Antibody Fv variants against a HicA family toxin

The target was a HicA family addiction module toxin from the Terrabacteria group, and the binder was an antibody Fv, a heavy chain (H:) paired with a light chain (L:). Residues were numbered sequentially along each chain shown, not by an antibody numbering scheme.

Target sequence: MRLAKAARVLAALERDGWIEVRRRGSHRILVKADVQRVFAYHDTVDLGRSKLVRVAKDFGYSLAELRRMV

Starting design: VH: EVQLVESGGGVVQPGRSLRLSCAASGFTINDYSMHWVRQAPGKGPEWVAVILRGVNKKHSADSVKGRFTISRDNSFNTLYLQMNSLGPEDTAVYYCAREDEDDSDDGDTLALDFWGQGTLVTVSS VL: QSVLTQPPSVSGAPGQRVTISCTGSSSLFGDDSSLHWYQQLPGRAPKLLIFDYNKRPSGVPDRFSGSKSGTSASLAITGLQTEDEAYYYCQSSNIINFDSVFGGGTKVTVL

The two are predicted to dock like this:
Amino acid sequence: MRLAKAARVLAALERDGWIEVRRRGSHRILVKADVQRVFAYHDTVDLGRSKLVRVAKDFGYSLAELRRMV
Amino acid sequence: EVQLVESGGGVVQPGRSLRLSCAASGFTINDYSMHWVRQAPGKGPEWVAVILRGVNKKHSADSVKGRFTISRDNSFNTLYLQMNSLGPEDTAVYYCAREDEDDSDDGDTLALDFWGQGTLVTVSS
Amino acid sequence: QSVLTQPPSVSGAPGQRVTISCTGSSSLFGDDSSLHWYQQLPGRAPKLLIFDYNKRPSGVPDRFSGSKSGTSASLAITGLQTEDEAYYYCQSSNIINFDSVFGGGTKVTVL
């Protein structure tokens, strides 16, 4: 099982043009091209396959694309 | 020093349009989510609209949706409110306000930490 | 439509303590929400007084304090002074929701 830190996944999303516009607790509101999505993981959380699949789907990536970005 | 100075208020007839400006100084307006808040005579504040920091994403209260548009011009460091189809219920002092941008581990509070002096809009026939 | 309820007025003599309540539905007081207090002096814009229930900005005297209990928040003013005569508003904001809700306000009268 390959784990990724939530902070590294977030950084990858930001490198691909997602902009954080609000943050509180474990929730971050990201915007890209007028599309708004919630990233709901604290920086220190380890994301396994099922959580990475959910993030990929929510932000419009395949799991493979997301893993290459991280 | 942080300052917000609203202008463009006045007396207008029902059905008319008006554009408010809010000149910001002491900070870069695009680094903060910016708000318009209005206060009718003798009433508490009512949130009107927000434009989010760093992006052109906007949201407005149901009471003004479709009629009012918030916008930002980063080259002039200025916030705007375009108000169309004005009615008597829109009579208020209009404030621009800055949403707190906190770098701490606690995250955003969403508090409005600076307000301008306000500009009065009166809709009267 | 979510509503924050405040008493319309409270009063006290100089040196006394007054409290102002702010109550509403549980959604206005959840983990993704924050609640703030503003002071509005006559003829002036509102000024941030307390943020995130109980935090005080630089320059606000420590006789102003805030607290939360369940679906209620409270602003306390100790050592009441004549310059504290003003309107006080609570505000709830949610990080996911763009809408913001203000209370109707409480007039503090210094006797």

In the modelled complex, the starting Fv sat against strands of the target, and three arginines in a row, Arg22, Arg23 and Arg24, lay at the centre of the contact. The heavy chain covered one side. In CDR-H2, H:Leu52 and H:Val55 packed against a greasy patch that included target Val21, the side chain of H:Arg53 hydrogen-bonded to the backbone of target Glu20 and Val21, and H:Lys57 lay against target Asp34 and Gln36. In CDR-H3, H:Glu99 formed a salt bridge with target Arg22, H:Asp108 hydrogen-bonded to target Arg23 and Arg24, and H:Leu110 packed on target Arg22. On the light chain, L:Asp32 met target His27, L:Asp52 paired with target Arg24, and CDR-L3 ran along target Arg22 through L:Asn94, L:Ile95 and L:Phe98. Structures and outcomes alike, whether a gain, a loss or no change, are computed estimates, not measurements. Each variant below was built on the baseline, meaning the best design up to that point.

The variant with H:G107N and L:D32N was predicted to bind about as well as the baseline, which stayed as it was. H:Gly107, in CDR-H3, had only grazed target Arg23; as asparagine it packed on target Arg24, and its side chain hydrogen-bonded to the backbone of target Gly25. L:Asp32, in CDR-L1, had hydrogen-bonded to target His27, and as asparagine it kept only a slight touch. A contact gained on one chain may have offset one lost on the other, but with both mutations made together this cannot be settled.

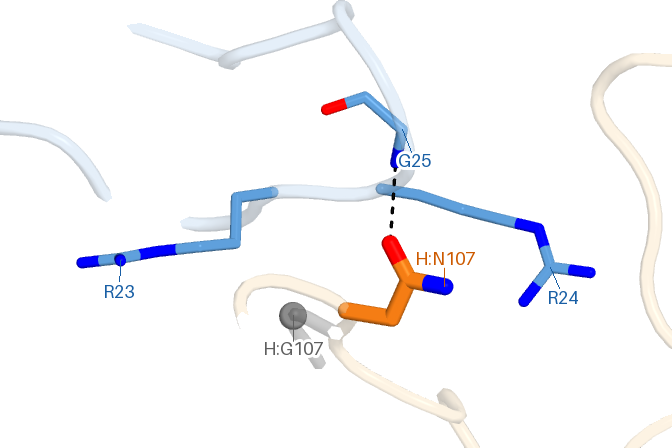
Close-up of H:G107N with target Arg23, Arg24 and Gly25; the old side chain is gray, the new one orange and the target's residues blue. The close-ups each come from a single predicted structure, whose polar contacts are dashed; a bond that most other predictions lack is treated as absent in the text.

With H:E99D and L:S34Y applied, predicted binding to the target was much reduced, and the baseline was kept. H:Glu99 had held a salt bridge with target Arg22. Aspartate carries the same charge on a shorter side chain, so it may not have reached as well. L:Ser34, in CDR-L1, had only brushed target Arg24, and tyrosine is far bulkier. The new variant's placement was too uncertain to read contacts from, and the two mutations cannot be separated.

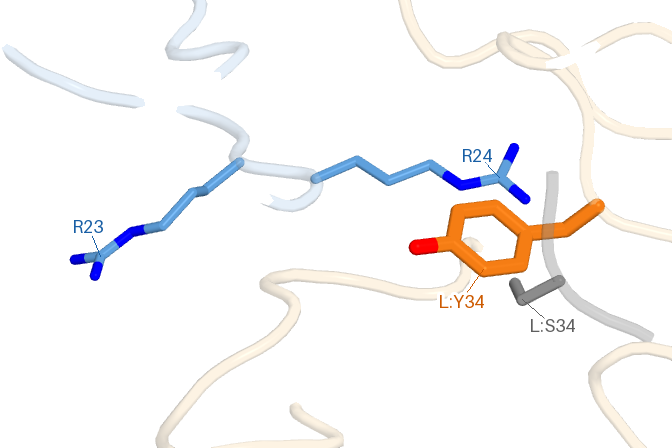
Close-up of L:S34Y with target Arg23 and Arg24.

Status of H:R53D with H:L110F: predicted affinity strongly diminished versus the baseline, which again stood. H:Arg53 had used its side chain to hydrogen-bond to the backbone of target Glu20 and Val21. Aspartate reverses the charge and is shorter, and it would sit near the acidic Glu20, a plausible source of repulsion. H:Leu110 had packed on target Arg22, and phenylalanine put a larger ring there. No reliable placement came out of the model, so the share of each mutation is unknown.

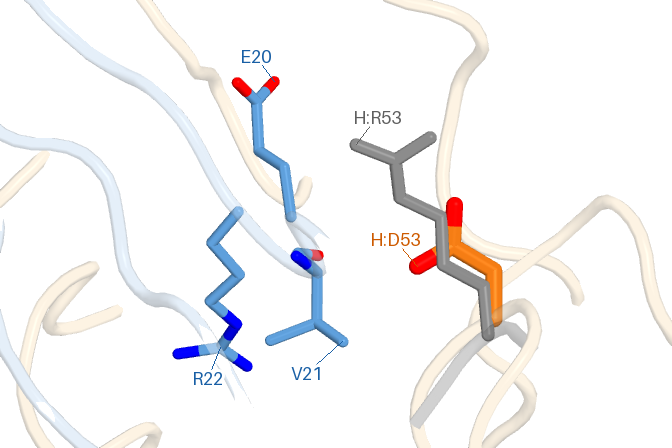
Close-up of H:R53D, laid onto the earlier design's pose, with target Glu20, Val21 and Arg22.

Relative to the baseline, H:G107F made the binder a poorer predicted binder of the target, and it was not carried forward. This mutation stood alone, so the effect belongs to position 107. Glycine has no side chain, and here it had only grazed target Arg23. Phenylalanine brought a large ring into CDR-H3, and bulk is the likely problem, since the smaller asparagine had been tolerated there alongside L:D32N. The new ring's own contacts could not be placed with confidence.

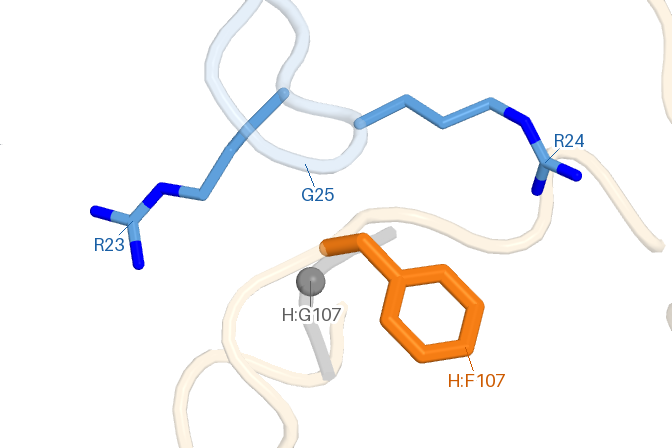
Close-up of H:G107F with target Arg23, Arg24 and Gly25.

The L:I95L variant showed predicted binding on par with the baseline, which was left unchanged. L:Ile95, in CDR-L3, had packed on target Arg22, Arg23 and Arg24, with its backbone hydrogen-bonded to Arg22. Leucine kept that hydrogen bond and packed on Arg22, Arg24 and Ile29. Elsewhere, H:Lys57 gained a salt bridge with target Asp34, while L:Asp32 and L:Ser33 lost hydrogen bonds to target His27 and Arg24. The two side chains are alike in size and greasiness, which probably explains the near-even result.

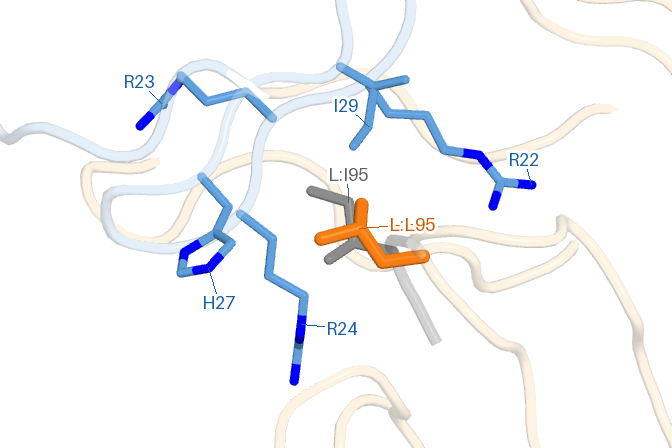
Close-up of L:I95L with target Arg22, Arg23, Arg24, His27 and Ile29.

With L:D32Y applied, predicted binding to the target was maintained, and the baseline did not change. Both the old aspartate and the new tyrosine packed on target His27 and hydrogen-bonded to it. Tyrosine gives up the negative charge but offers a hydroxyl and an aromatic ring, so it could plausibly stand in for aspartate beside a histidine.

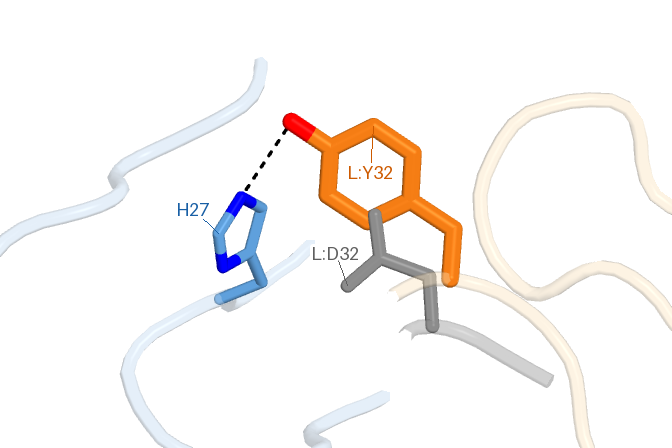
Close-up of L:D32Y with target His27.

Status of H:V55W: predicted affinity diminished versus the baseline, which stayed in place. H:Val55, in CDR-H2, had packed on target Ile19, Val21 and Val31, a small greasy side chain among other greasy ones. Tryptophan is greasy too, but much larger, and it probably did not fit the space that valine had filled. The model did not place it reliably.

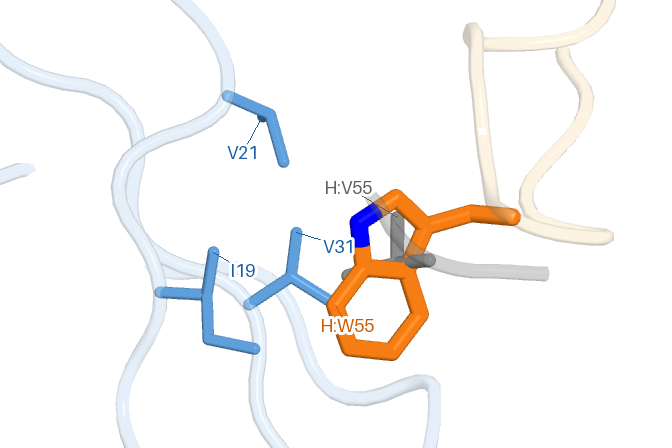
Close-up of H:V55W with target Ile19, Val21 and Val31.

Relative to the baseline, L:S34A made the binder a better predicted binder of the target, and alanine at 34 was carried forward. The contacts at the site hardly explain this: serine had only brushed target Arg24, and alanine did the same. Elsewhere, the model gained a salt bridge from H:Lys57 to target Asp34 and a hydrogen bond from the backbone of L:Ile96 to target Gln36, but whether the mutation caused either is unclear.

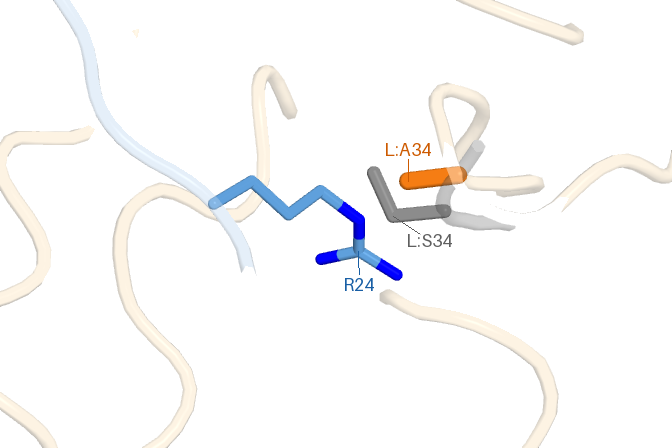
Close-up of L:S34A with target Arg24.

The variant with H:R53P, H:L110M and L:F98W was predicted to be a weaker binder than the baseline, which was kept. H:Arg53 had packed on target Val21 and hydrogen-bonded to its backbone; proline, whose side chain cannot form such a bond, held no steady contact. H:Met110 still packed on target Arg22. L:Trp98 exchanged contacts with Arg22 and Ile29 for Val21 and kept Gln36, adding a hydrogen bond to it. H:Val55 lost its packing on Val21 and Val31, and H:Lys57 its salt bridge with Asp34. The loss of the arginine's bond is a reasonable suspect, but three mutations were made at once.

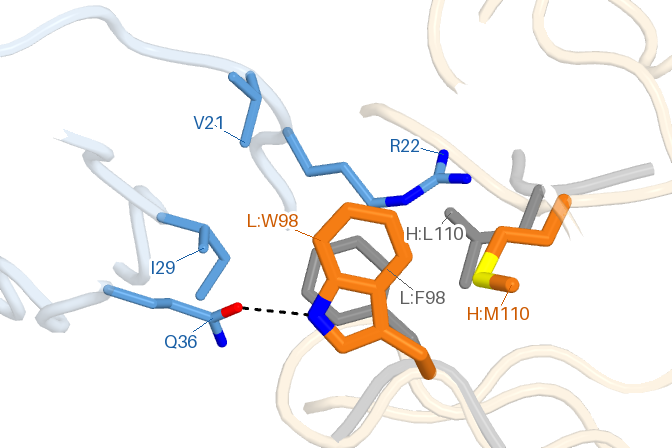
Close-up of L:F98W and H:L110M with target Val21, Arg22, Ile29 and Gln36.

With H:D108F applied, predicted binding to the target was reduced, and the baseline stood. The backbone of H:108 kept its hydrogen bonds to target Arg23 and Arg24, and the new ring packed on Arg22 and Arg23. What disappeared was the aspartate side chain's hydrogen bond to the backbone of Arg23, along with a negative charge in a strongly positive neighbourhood. That loss of polarity and charge probably outweighed the added packing.

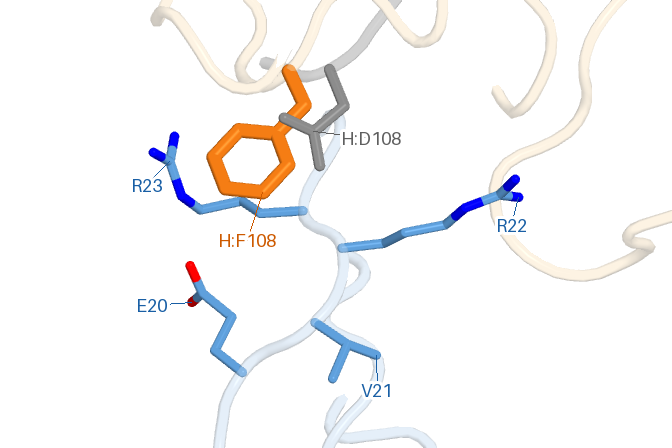
Close-up of H:D108F with target Glu20, Val21, Arg22 and Arg23.

Status of H:H59L, L:S33W and L:A34Q together: predicted affinity diminished versus the baseline, which was retained. H:His59, in CDR-H2, had hydrogen-bonded to target Gln36; leucine cannot, and it made no steady contact. The backbone of L:Ser33 had hydrogen-bonded to target Arg24, and with tryptophan there only a light touch remained. L:Gln34 did pack on Arg24, where alanine had just brushed it. Lost hydrogen bonds may account for the drop, but no single mutation can be blamed.

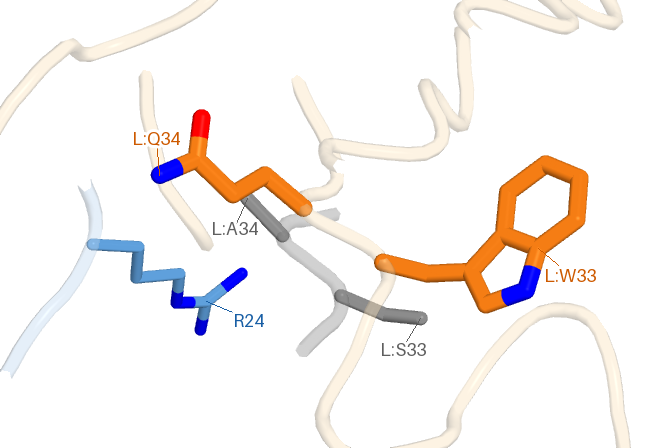
Close-up of L:S33W and L:A34Q with target Arg24.

Relative to the baseline, the combination of H:L52Y, H:D106G and L:I95L made the binder a better predicted binder of the target, and all three were carried forward. H:Leu52 had packed on target Val21; tyrosine packed on Val21 and Val31 and hydrogen-bonded to Gln36, pairing an aromatic face with a polar tip. H:Asp106, in CDR-H3, had barely met target Arg24 and Gly25, and glycine met nothing steadily. L:Leu95 packed on Arg22, Arg24, His27 and Ile29. L:I95L alone had earlier been about neutral, so the gain probably needed something more, but which partner supplied it is not isolated.

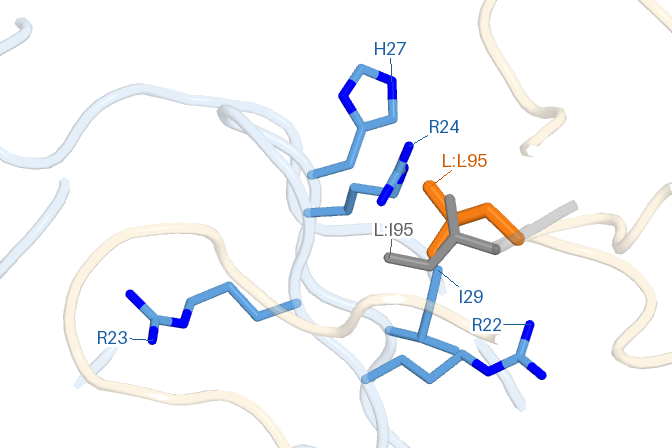
Close-up of L:I95L with target Arg22, Arg23, Arg24, His27 and Ile29.

The L:S93Q variant was predicted to be a weaker binder than the baseline, which was kept. L:Ser93, in CDR-L3, had made no steady contact, while glutamine packed on target Arg22. At the same time H:Asp108 lost its packing on that same arginine. The longer side chain may have crowded a spot already in use, a reminder that an extra contact is not always a gain.

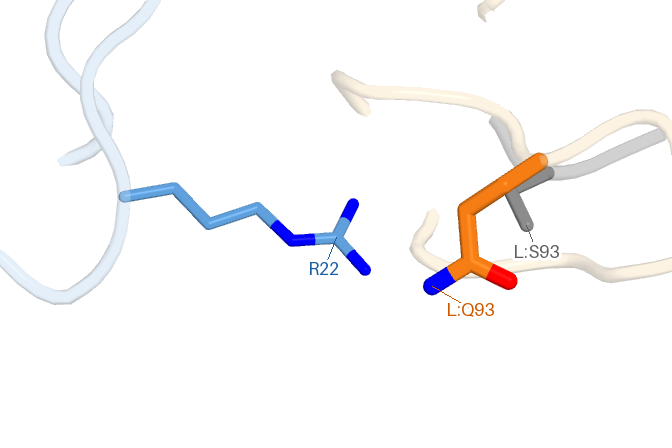
Close-up of L:S93Q with target Arg22.

With H:D105P applied, predicted binding to the target was reduced, and the baseline did not change. H:Asp105, in CDR-H3, had made no steady contact, and proline only brushed target Arg23, so direct contacts do not explain the loss. Proline restricts the backbone, and it may have disturbed the shape of the loop.

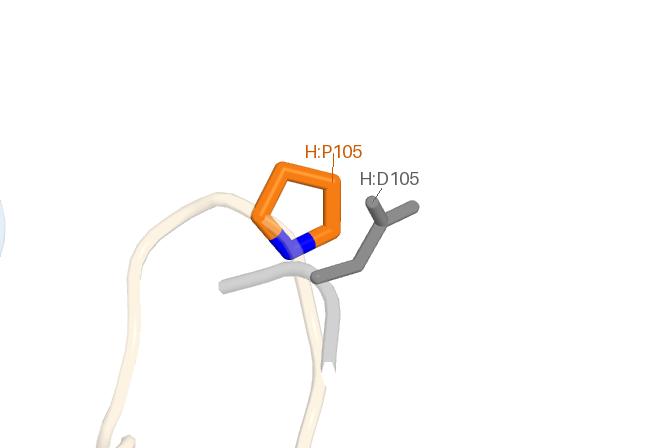
Close-up of H:D105P; no target residue is close enough to be drawn.

Status of H:E101G: predicted affinity retained from the baseline, which stayed as it was. Neither glutamate nor glycine at this CDR-H3 position held a steady contact with the target, which fits the lack of effect. L:Phe98 lost its packing on target Ile29, apparently at little cost.

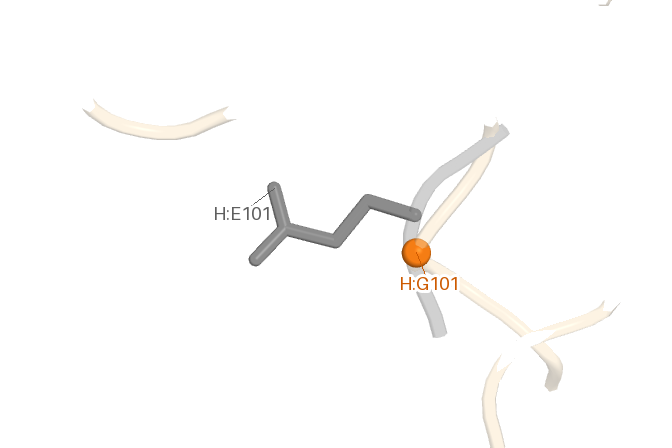
Close-up of H:E101G; no target residue is close enough to be drawn.

Relative to the baseline, H:G54N with L:N97S made the binder a better predicted binder of the target, and both were carried forward. H:Gly54, in CDR-H2, had grazed target Ile19; asparagine grazed Ile19 and Glu20. L:97, in CDR-L3, touched nothing steadily before or after. The contacts do not explain the improvement, and the two mutations were not tested apart.

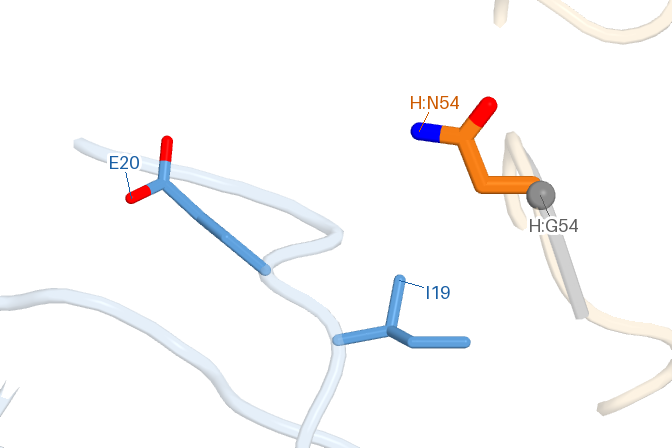
Close-up of H:G54N with target Ile19 and Glu20.

The L:N94H variant showed predicted binding on par with the baseline, which was left unchanged. The contact here, a hydrogen bond to target Arg22, came from the binder's backbone and survived the mutation. That probably explains why the change of side chain mattered little.

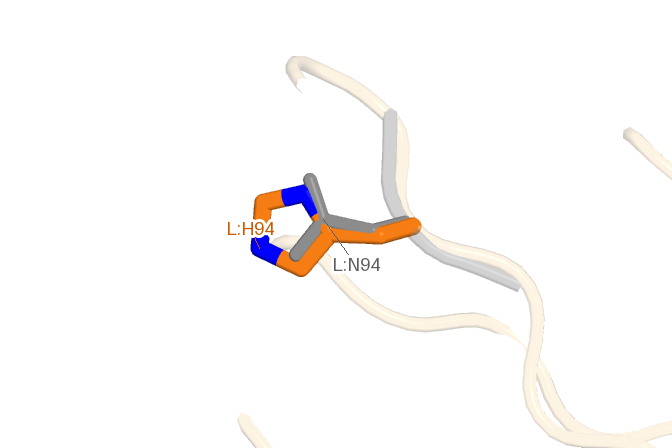
Close-up of L:N94H; no target residue is close enough to be drawn.

The overall best design therefore carried L:S34A, H:L52Y, H:D106G, L:I95L, H:G54N and L:N97S. It was predicted to bind far better than the starting design, though its modelled interface deserves only moderate confidence.

Final design: VH: EVQLVESGGGVVQPGRSLRLSCAASGFTINDYSMHWVRQAPGKGPEWVAVIYRNVNKKHSADSVKGRFTISRDNSFNTLYLQMNSLGPEDTAVYYCAREDEDDSDGGDTLALDFWGQGTLVTVSS VL: QSVLTQPPSVSGAPGQRVTISCTGSSSLFGDDSALHWYQQLPGRAPKLLIFDYNKRPSGVPDRFSGSKSGTSASLAITGLQTEDEAYYYCQSSNLISFDSVFGGGTKVTVL

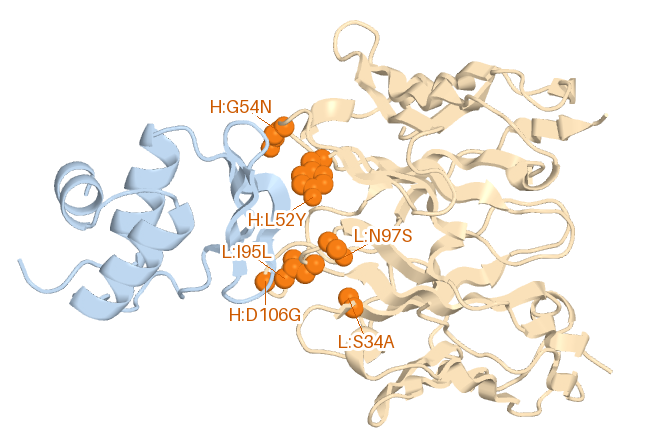
The whole final complex, with the target in pale blue, the binder in pale orange and the side chains that differ from the start as orange spheres.

What the predictions favor is a binder that answers the target's arginines with acids and its greasy strand patch with side chains that fit. Opposite Arg22, Arg23 and Arg24, the final model relied on H:Glu99, H:Asp108 and L:Asp52. The case for an acid is clearest at H:108, where phenylalanine alone was predicted to weaken binding; at H:99, shortening glutamate to aspartate was tried only beside another mutation. Near target Ile19, Val21 and Val31, H:55 favored a compact greasy side chain, valine, over tryptophan. H:52 may favor tyrosine, which can pack and also reach Gln36, but its benefit was never isolated. H:53 appears to want arginine, now also salt-bridged to Glu20, though both replacements came with other changes. H:Lys57 suits the acidic Asp34.

In CDR-L3, L:95 accepted isoleucine or leucine, and L:94 worked through its backbone, so histidine was tolerated. L:34 favored small alanine over serine; tyrosine and glutamine there appeared only in combinations predicted to be weaker. The predictions advise against phenylalanine's bulk at H:107, proline at H:105 and glutamine at L:93. They also suggest judging a mutation by what it displaces as well as by what it touches.